# Fitting an antibody Fv to a helix-turn-helix protein

This site poses a problem of mixed chemistry. On the helix-turn-helix protein from Aminobacter sp. MSH1, aliphatic side chains lie among acids, amides and accessible backbone, so a binder has to cover greasy surface without stranding polar groups. Every structure and outcome here reflects a computational model's view of the interface, and none is a lab measurement.

Target sequence: MITPEQCRAARALVDLSREELANLSGTAHRTIVDFERAARQPRAATLDALRRALEQAGVIFLADGEQIAGGAGVRMTVGNLPCT

Starting Fv: VH: DVQLQESGPSLVKPSQTLSLTCSVTGDSVSSRRWSWIRKFPGNRLEYMGYVSSAGITYYNPSLKSRISITRDTSKNQYYLDLNSVTTEDTATYYCANSFMSYWGQGTLVTVSA VL: DIVLTQSPATLSVTPGNSVSLSCRASQSLGFNLHWYQQKSHESPRLLIKYARFRMSGIPSRFRGRGRGTRFRLSINSVETEDFGMYFCQQRLTGPPTFGGGTKLEIK

HC and LC denote the binder's heavy and light chains, each numbered sequentially. Initially, HC Phe99 rests on target Leu13, Val14 and Asp15, and LC Lys49 pairs with target Asp15 and Glu20. LC Tyr50, Arg52 and Phe53 span the target surface from Val14 to Leu24, while LC Phe31, Asn32 and Arg67 meet the helix end at target Gln56 and Ala57. Each candidate is built on, and compared with, the best design so far, called the parent.

## HC F99I and LC Y50F

Against the parent, the HC F99I, LC Y50F candidate loses on predicted affinity. In CDR-H3, Ile99 keeps target Asp15 but gives up Leu13 and Val14. In CDR-L2, Phe50 retains its packing but lacks the hydroxyl to bond with the target Val14 backbone. LC Phe31 also leaves target Ala53 and Ala57. Either swap could be responsible.

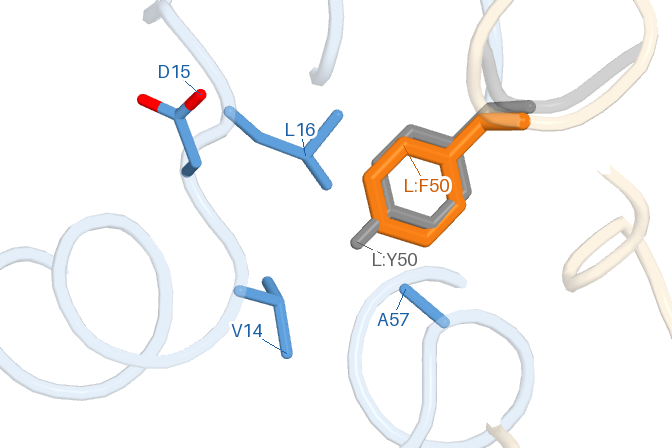
LC Y50F beside target Val14, Asp15, Leu16 and Ala57, with the old side chain gray, the new one orange and target residues blue. In every panel, a dashed line is a polar contact in that particular model; the text goes by what most predictions agree on, which may be fewer bonds.

## LC F53G and L92H

LC F53G and L92H, placed in the parent, shift predicted binding very unfavorably. The model cannot place this candidate reliably. Glycine removes the ring covering target Glu20, Asn23 and Leu24, a plausible cost, although histidine at the marginal CDR-L3 position may also contribute.

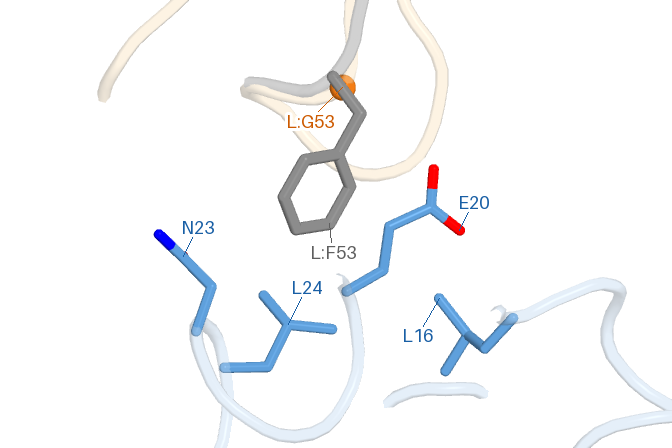
LC F53G laid onto the parent's pose, with target Leu16, Glu20, Asn23 and Leu24.

## HC Y50M and LC F53M

With HC Y50M and LC F53M on the binder, modelled binding is down versus the parent. LC Met53 meets the same target residues as phenylalanine, while HC Met50 loses a glancing contact with target Ala72. LC Phe31 and Arg52 gain hydrogen bonds to target backbone, but Phe31 leaves target Ala53 and Ala57. These mixed changes offer no clear cause.

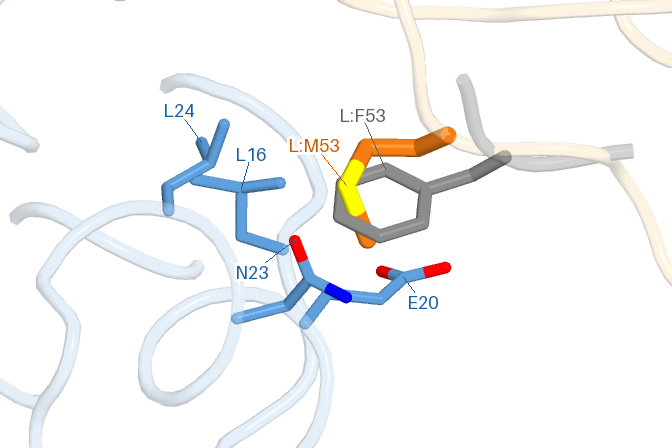
LC F53M with target Leu16, Glu20, Asn23 and Leu24.

## HC S53A and LC F53N

HC S53A with LC F53N is expected to leave the complex about as stable as before, and the parent stays. HC position 53 has no lasting contact either way. LC Asn53 lies against target Glu20 and hydrogen-bonds to Asn23, while LC Tyr50 picks up target Leu24. This may offset losses elsewhere, including the bond from LC Arg52 to target Asn23.

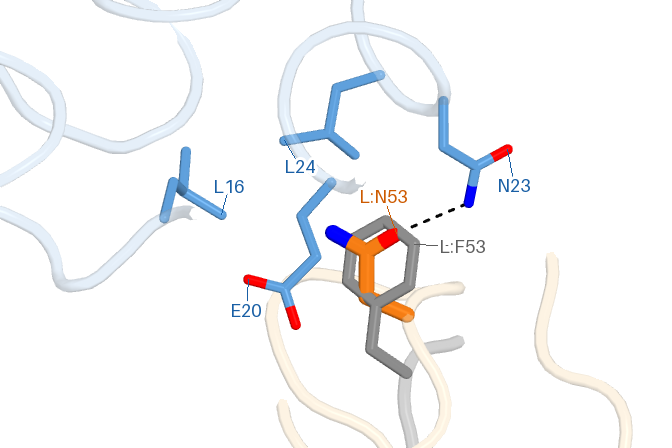
LC F53N with target Leu16, Glu20, Asn23 and Leu24.

## HC Y50Q and LC R52K

Computed binding strength for HC Y50Q with LC R52K seems level with the parent, which is retained. LC Lys52 preserves the charge and the hydrogen bond to target Asn23, though not the packing against Leu24. HC Gln50 gives up only a faint touch on target Ala72.

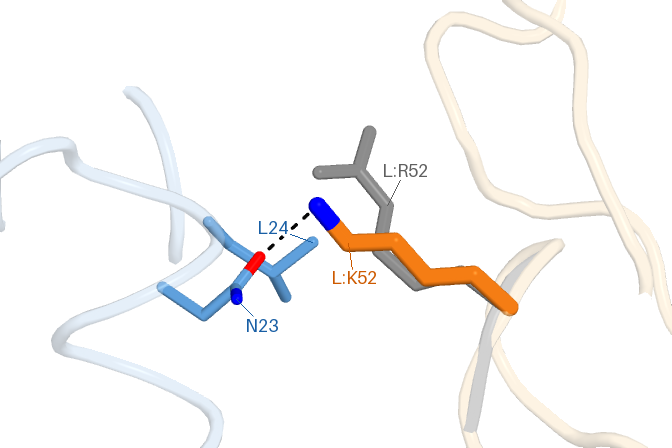
LC R52K beside target Asn23 and Leu24.

## HC F99W, LC F31I and LC N32H

Against the parent, the HC F99W, LC F31I, LC N32H candidate loses heavily on predicted affinity. No dependable arrangement emerges. Packing rings in CDR-H3 and CDR-L1 change together with the asparagine that bonds to the target Ala57 backbone, so the damage cannot be assigned.

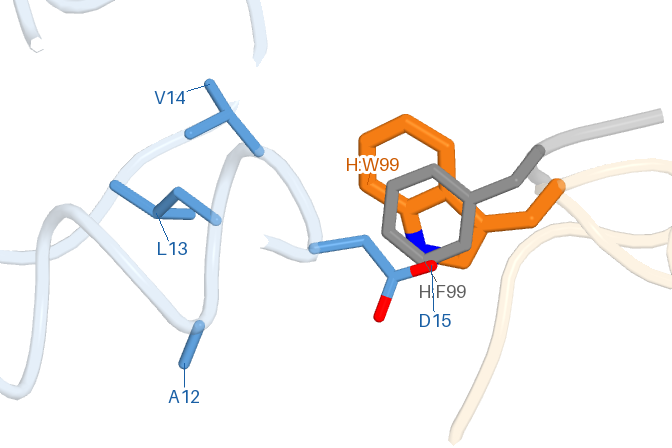
HC F99W with target Ala12, Leu13, Val14 and Asp15.

## LC F31L and R52M

Placing LC F31L and R52M in the parent shifts modelled binding unfavorably. LC Leu31 keeps target Leu24 and Gln56 and adds a backbone hydrogen bond to the latter, but misses Ala53 and Ala57. LC Met52 covers target Leu24 without bonding to Asn23, and LC Arg67 releases target Gln56. The combined losses probably outweigh the gains.

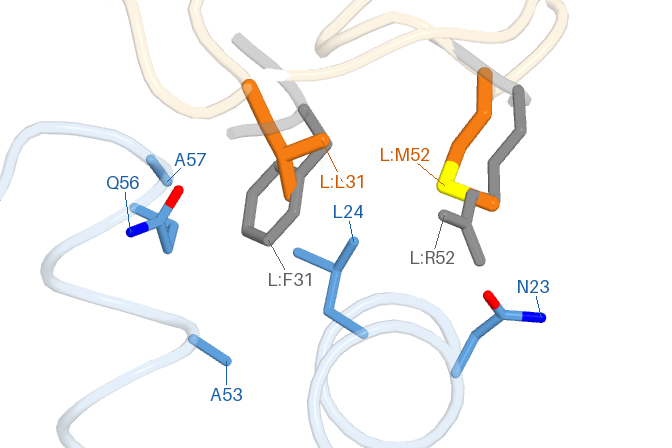
LC F31L and R52M with target Asn23, Leu24, Ala53, Gln56 and Ala57.

## HC F99Y, LC Y50I and LC F53V

HC F99Y, LC Y50I and LC F53V on the binder: predicted binding is far down versus the parent. The binding geometry is uncertain. Short, branched side chains in CDR-L2 may cover target Val14, Leu16 and Leu24 poorly, and isoleucine cannot supply tyrosine's hydrogen bond.

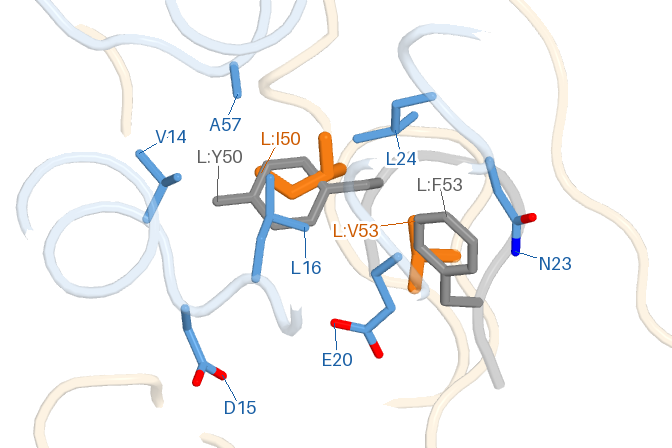
LC Y50I and F53V with target Val14, Leu16, Glu20, Asn23, Leu24 and Ala57.

## HC S98R and LC L92F

Note: HC S98R with LC L92F is expected to strengthen the complex. HC Arg98 reaches the target Leu13 backbone with a hydrogen bond, where serine makes no lasting contact. LC Phe92 settles against target Gln56 and Gly58, which leucine only grazes. LC Phe31 trades target Ala53 and Ala57 for a backbone bond to Gln56, and HC Phe99 leaves target Leu13. Added reach at either swapped position may explain the gain. Both swaps carry forward.

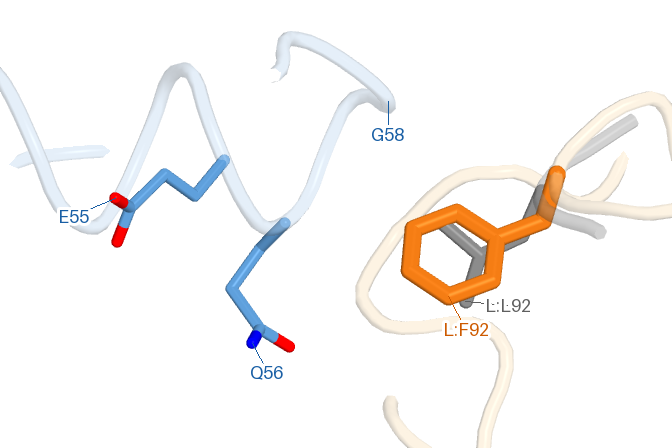
LC L92F beside target Glu55, Gln56 and Gly58.

## LC K49I and Y50I

Predicted binding strength for LC K49I with Y50I seems far lower than for the parent. The model finds no convincing fit. The swaps remove the framework lysine's salt bridges to target Asp15 and Glu20, along with hydrogen bonds to the Val14 and Asp15 backbone. Hydrocarbon presumably leaves these polar groups unsatisfied.

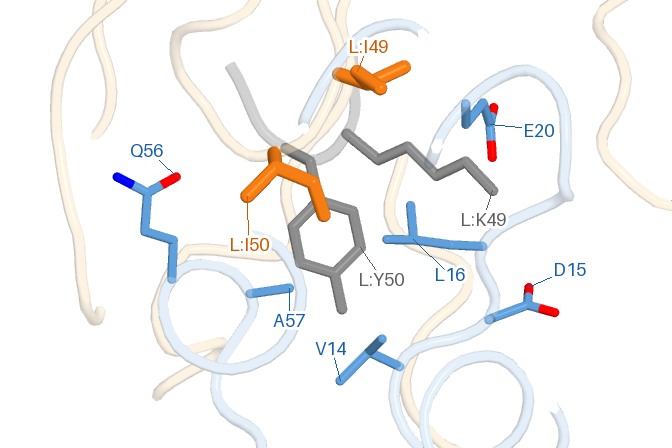
LC K49I and Y50I with target Val14, Asp15, Leu16, Glu20 and Ala57.

## LC F31Y and R52H

Against the parent, the LC F31Y, R52H candidate loses on computed affinity. LC Tyr31 reproduces the phenylalanine's contacts, whereas the shorter LC His52 only skims target Asn23 and Leu24. That points toward position 52, though a cost from the new hydroxyl is not excluded.

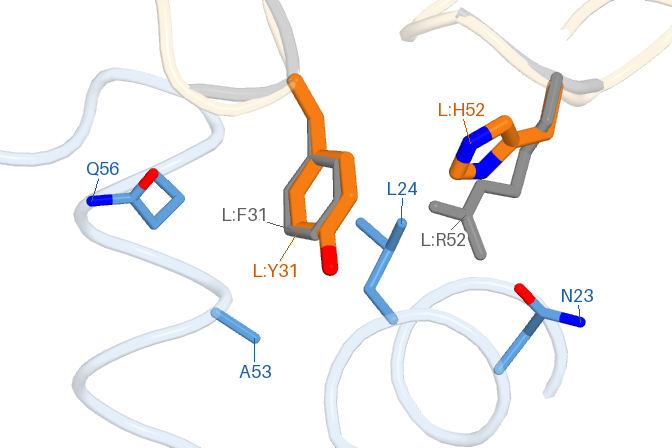
LC F31Y and R52H with target Asn23, Leu24, Ala53 and Gln56.

## HC M100F and LC N32G

HC M100F and LC N32G, placed in the parent, shift predicted binding favorably. The contacts do not explain this: HC position 100 stays without a steady target partner, and LC Gly32 loses the hydrogen bond to the target Ala57 backbone, merely brushing Gln56. Loop shape or internal packing might improve. This candidate becomes the parent.

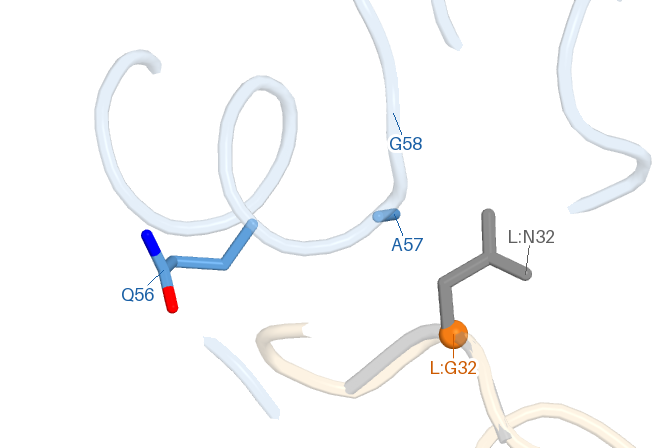
LC N32G beside target Gln56, Ala57 and Gly58.

## LC L29A, R52S and F92P

With LC L29A, R52S and F92P on the binder, computed binding is down versus the parent. LC Ser52 no longer reaches target Asn23 or Leu24. LC Pro92 retains only target Gly58, where phenylalanine also covers Gln56 and Ala57. LC position 29 stays peripheral, so lost coverage is a likely explanation.

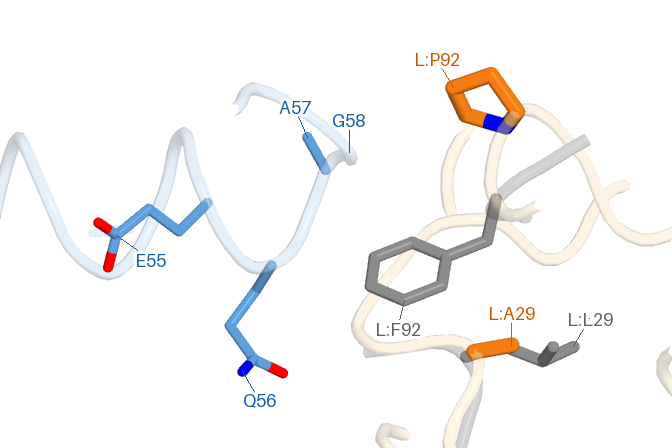
LC F92P and L29A with target Glu55, Gln56, Ala57 and Gly58.

## LC F31W, R52I and F53L

Together, LC F31W, R52I and F53L are expected to strengthen the complex. LC Trp31 keeps the contacts with target Leu24 and Gln56 using a broader ring. LC Ile52 drops the hydrogen bond to target Asn23, and LC Leu53 loses target Leu16 while keeping Glu20 and Asn23. Each new side chain touches target Leu24, suggesting a better hydrophobic fit around it. The swaps enter the parent as a set, with no individual credit.

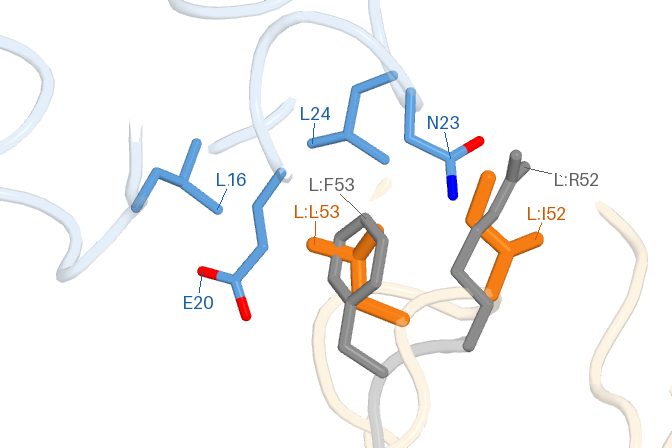
LC F53L and R52I with target Leu16, Glu20, Asn23 and Leu24.

## LC L29I and G30N

Modelled binding strength for LC L29I with G30N seems much lower than for the parent. LC Asn30 gains packing against target Gln56, and LC Ile29 loses only a faint touch there, so contacts do not account for the drop. CDR-L1 may need a backbone shape that glycine adopts most easily.

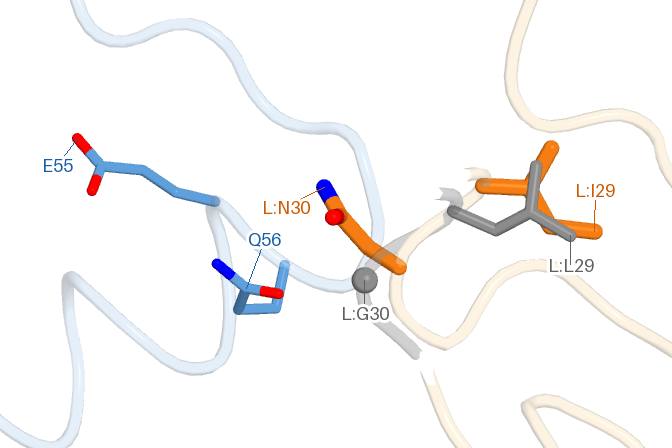
LC G30N and L29I beside target Glu55 and Gln56.

## LC G30Y and Y50L

Against the parent, the LC G30Y, Y50L candidate loses badly on predicted affinity. LC Tyr30 and Arg67 both engage target Gln56. However, LC Leu50 keeps only target Leu16 and Ala57, losing Leu24 and both the packing and the backbone bond at Val14. Removing the tyrosine, the glycine or both could be the cause.

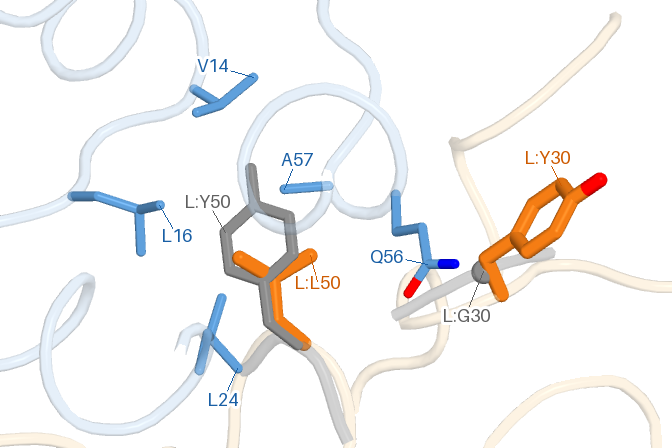
LC Y50L and G30Y with target Val14, Leu16, Leu24, Gln56 and Ala57.

## LC G32H and I52N

Putting LC G32H and I52N into the parent shifts computed binding sharply for the worse. There is no trustworthy placement to inspect. Histidine may crowd the helix end near target Gln56, while asparagine replaces a hydrophobic partner of target Leu24 with a polar one.

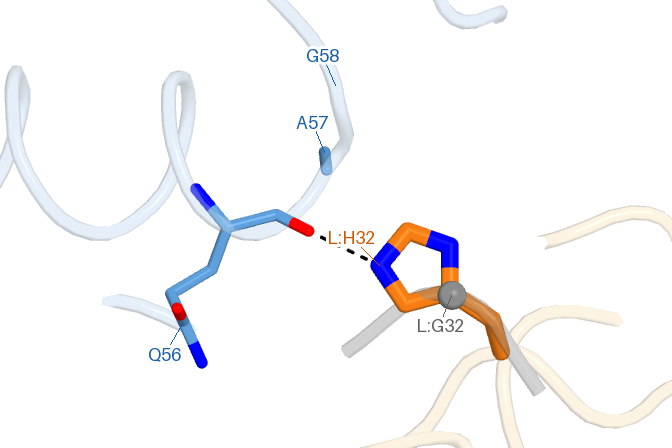
LC G32H with target Gln56, Ala57 and Gly58.

## LC G30N and F92N

LC G30N and F92N on the binder: expected binding is far down versus the parent. LC Asn92 abandons the ring's contacts with target Gln56, Ala57 and Gly58. LC Asn30 packs against target Gln56 and LC Arg67 bonds to it, apparently without making up for the lost ring or glycine.

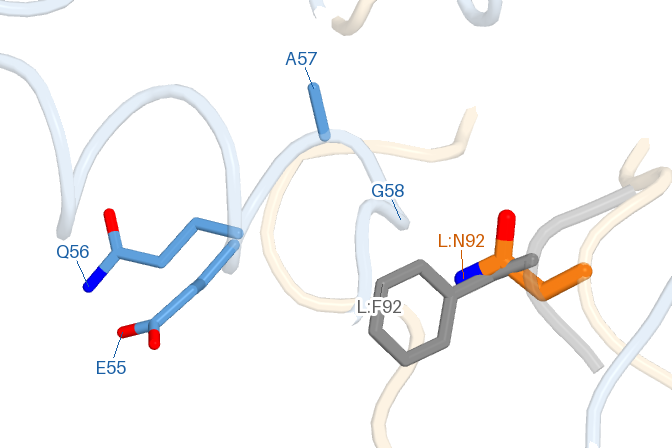
LC F92N with target Glu55, Gln56, Ala57 and Gly58.

## The resulting design

The best design carries HC S98R and M100F with LC F31W, N32G, R52I, F53L and L92F. It is predicted to bind far better than the starting Fv, and its interface is modelled with confidence.

Final Fv: VH: DVQLQESGPSLVKPSQTLSLTCSVTGDSVSSRRWSWIRKFPGNRLEYMGYVSSAGITYYNPSLKSRISITRDTSKNQYYLDLNSVTTEDTATYYCANRFFSYWGQGTLVTVSA VL: DIVLTQSPATLSVTPGNSVSLSCRASQSLGWGLHWYQQKSHESPRLLIKYAILRMSGIPSRFRGRGRGTRFRLSINSVETEDFGMYFCQQRFTGPPTFGGGTKLEIK

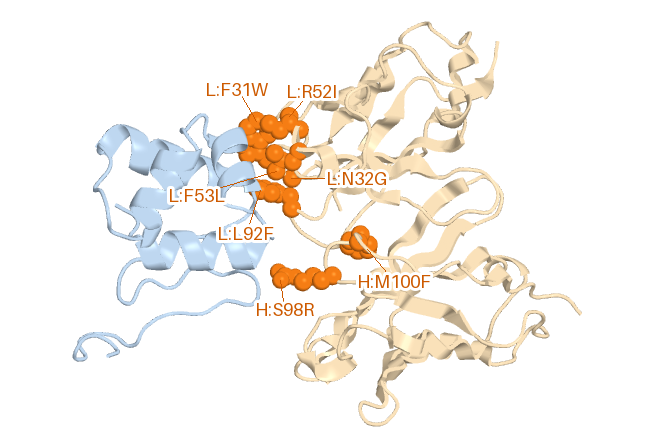
The whole final complex, with the target pale blue, the binder pale orange and side chains that differ from the start as orange spheres.

## What this target wants

The predictions favor polar anchors around the target's Leu13 to Glu20 stretch. HC Arg98 and LC Tyr50 bond to its backbone, LC Lys49 pairs with its acids, and HC Phe99 covers its Val14 and Asp15. LC Tyr50 also spreads its ring across target Val14, Leu16, Leu24 and Ala57.

Around target Leu24, they favor the hydrophobic set of LC Trp31, Ile52 and Leu53, although lysine at 52 and asparagine at 53 are tolerated in the starting design. At the helix end near target Gln56, they favor an aromatic LC Phe92 and glycines at LC positions 30 and 32. HC Phe100 accompanies a gain without a steady target contact.

The predictions argue against aliphatic replacements for LC Lys49 or Tyr50, histidine at LC position 32, asparagine or tyrosine at LC position 30, and giving up either HC Phe99 or LC Phe92. Because every candidate combines swaps, these preferences are inferences about individual positions, and an added contact alone is no assurance of better predicted binding.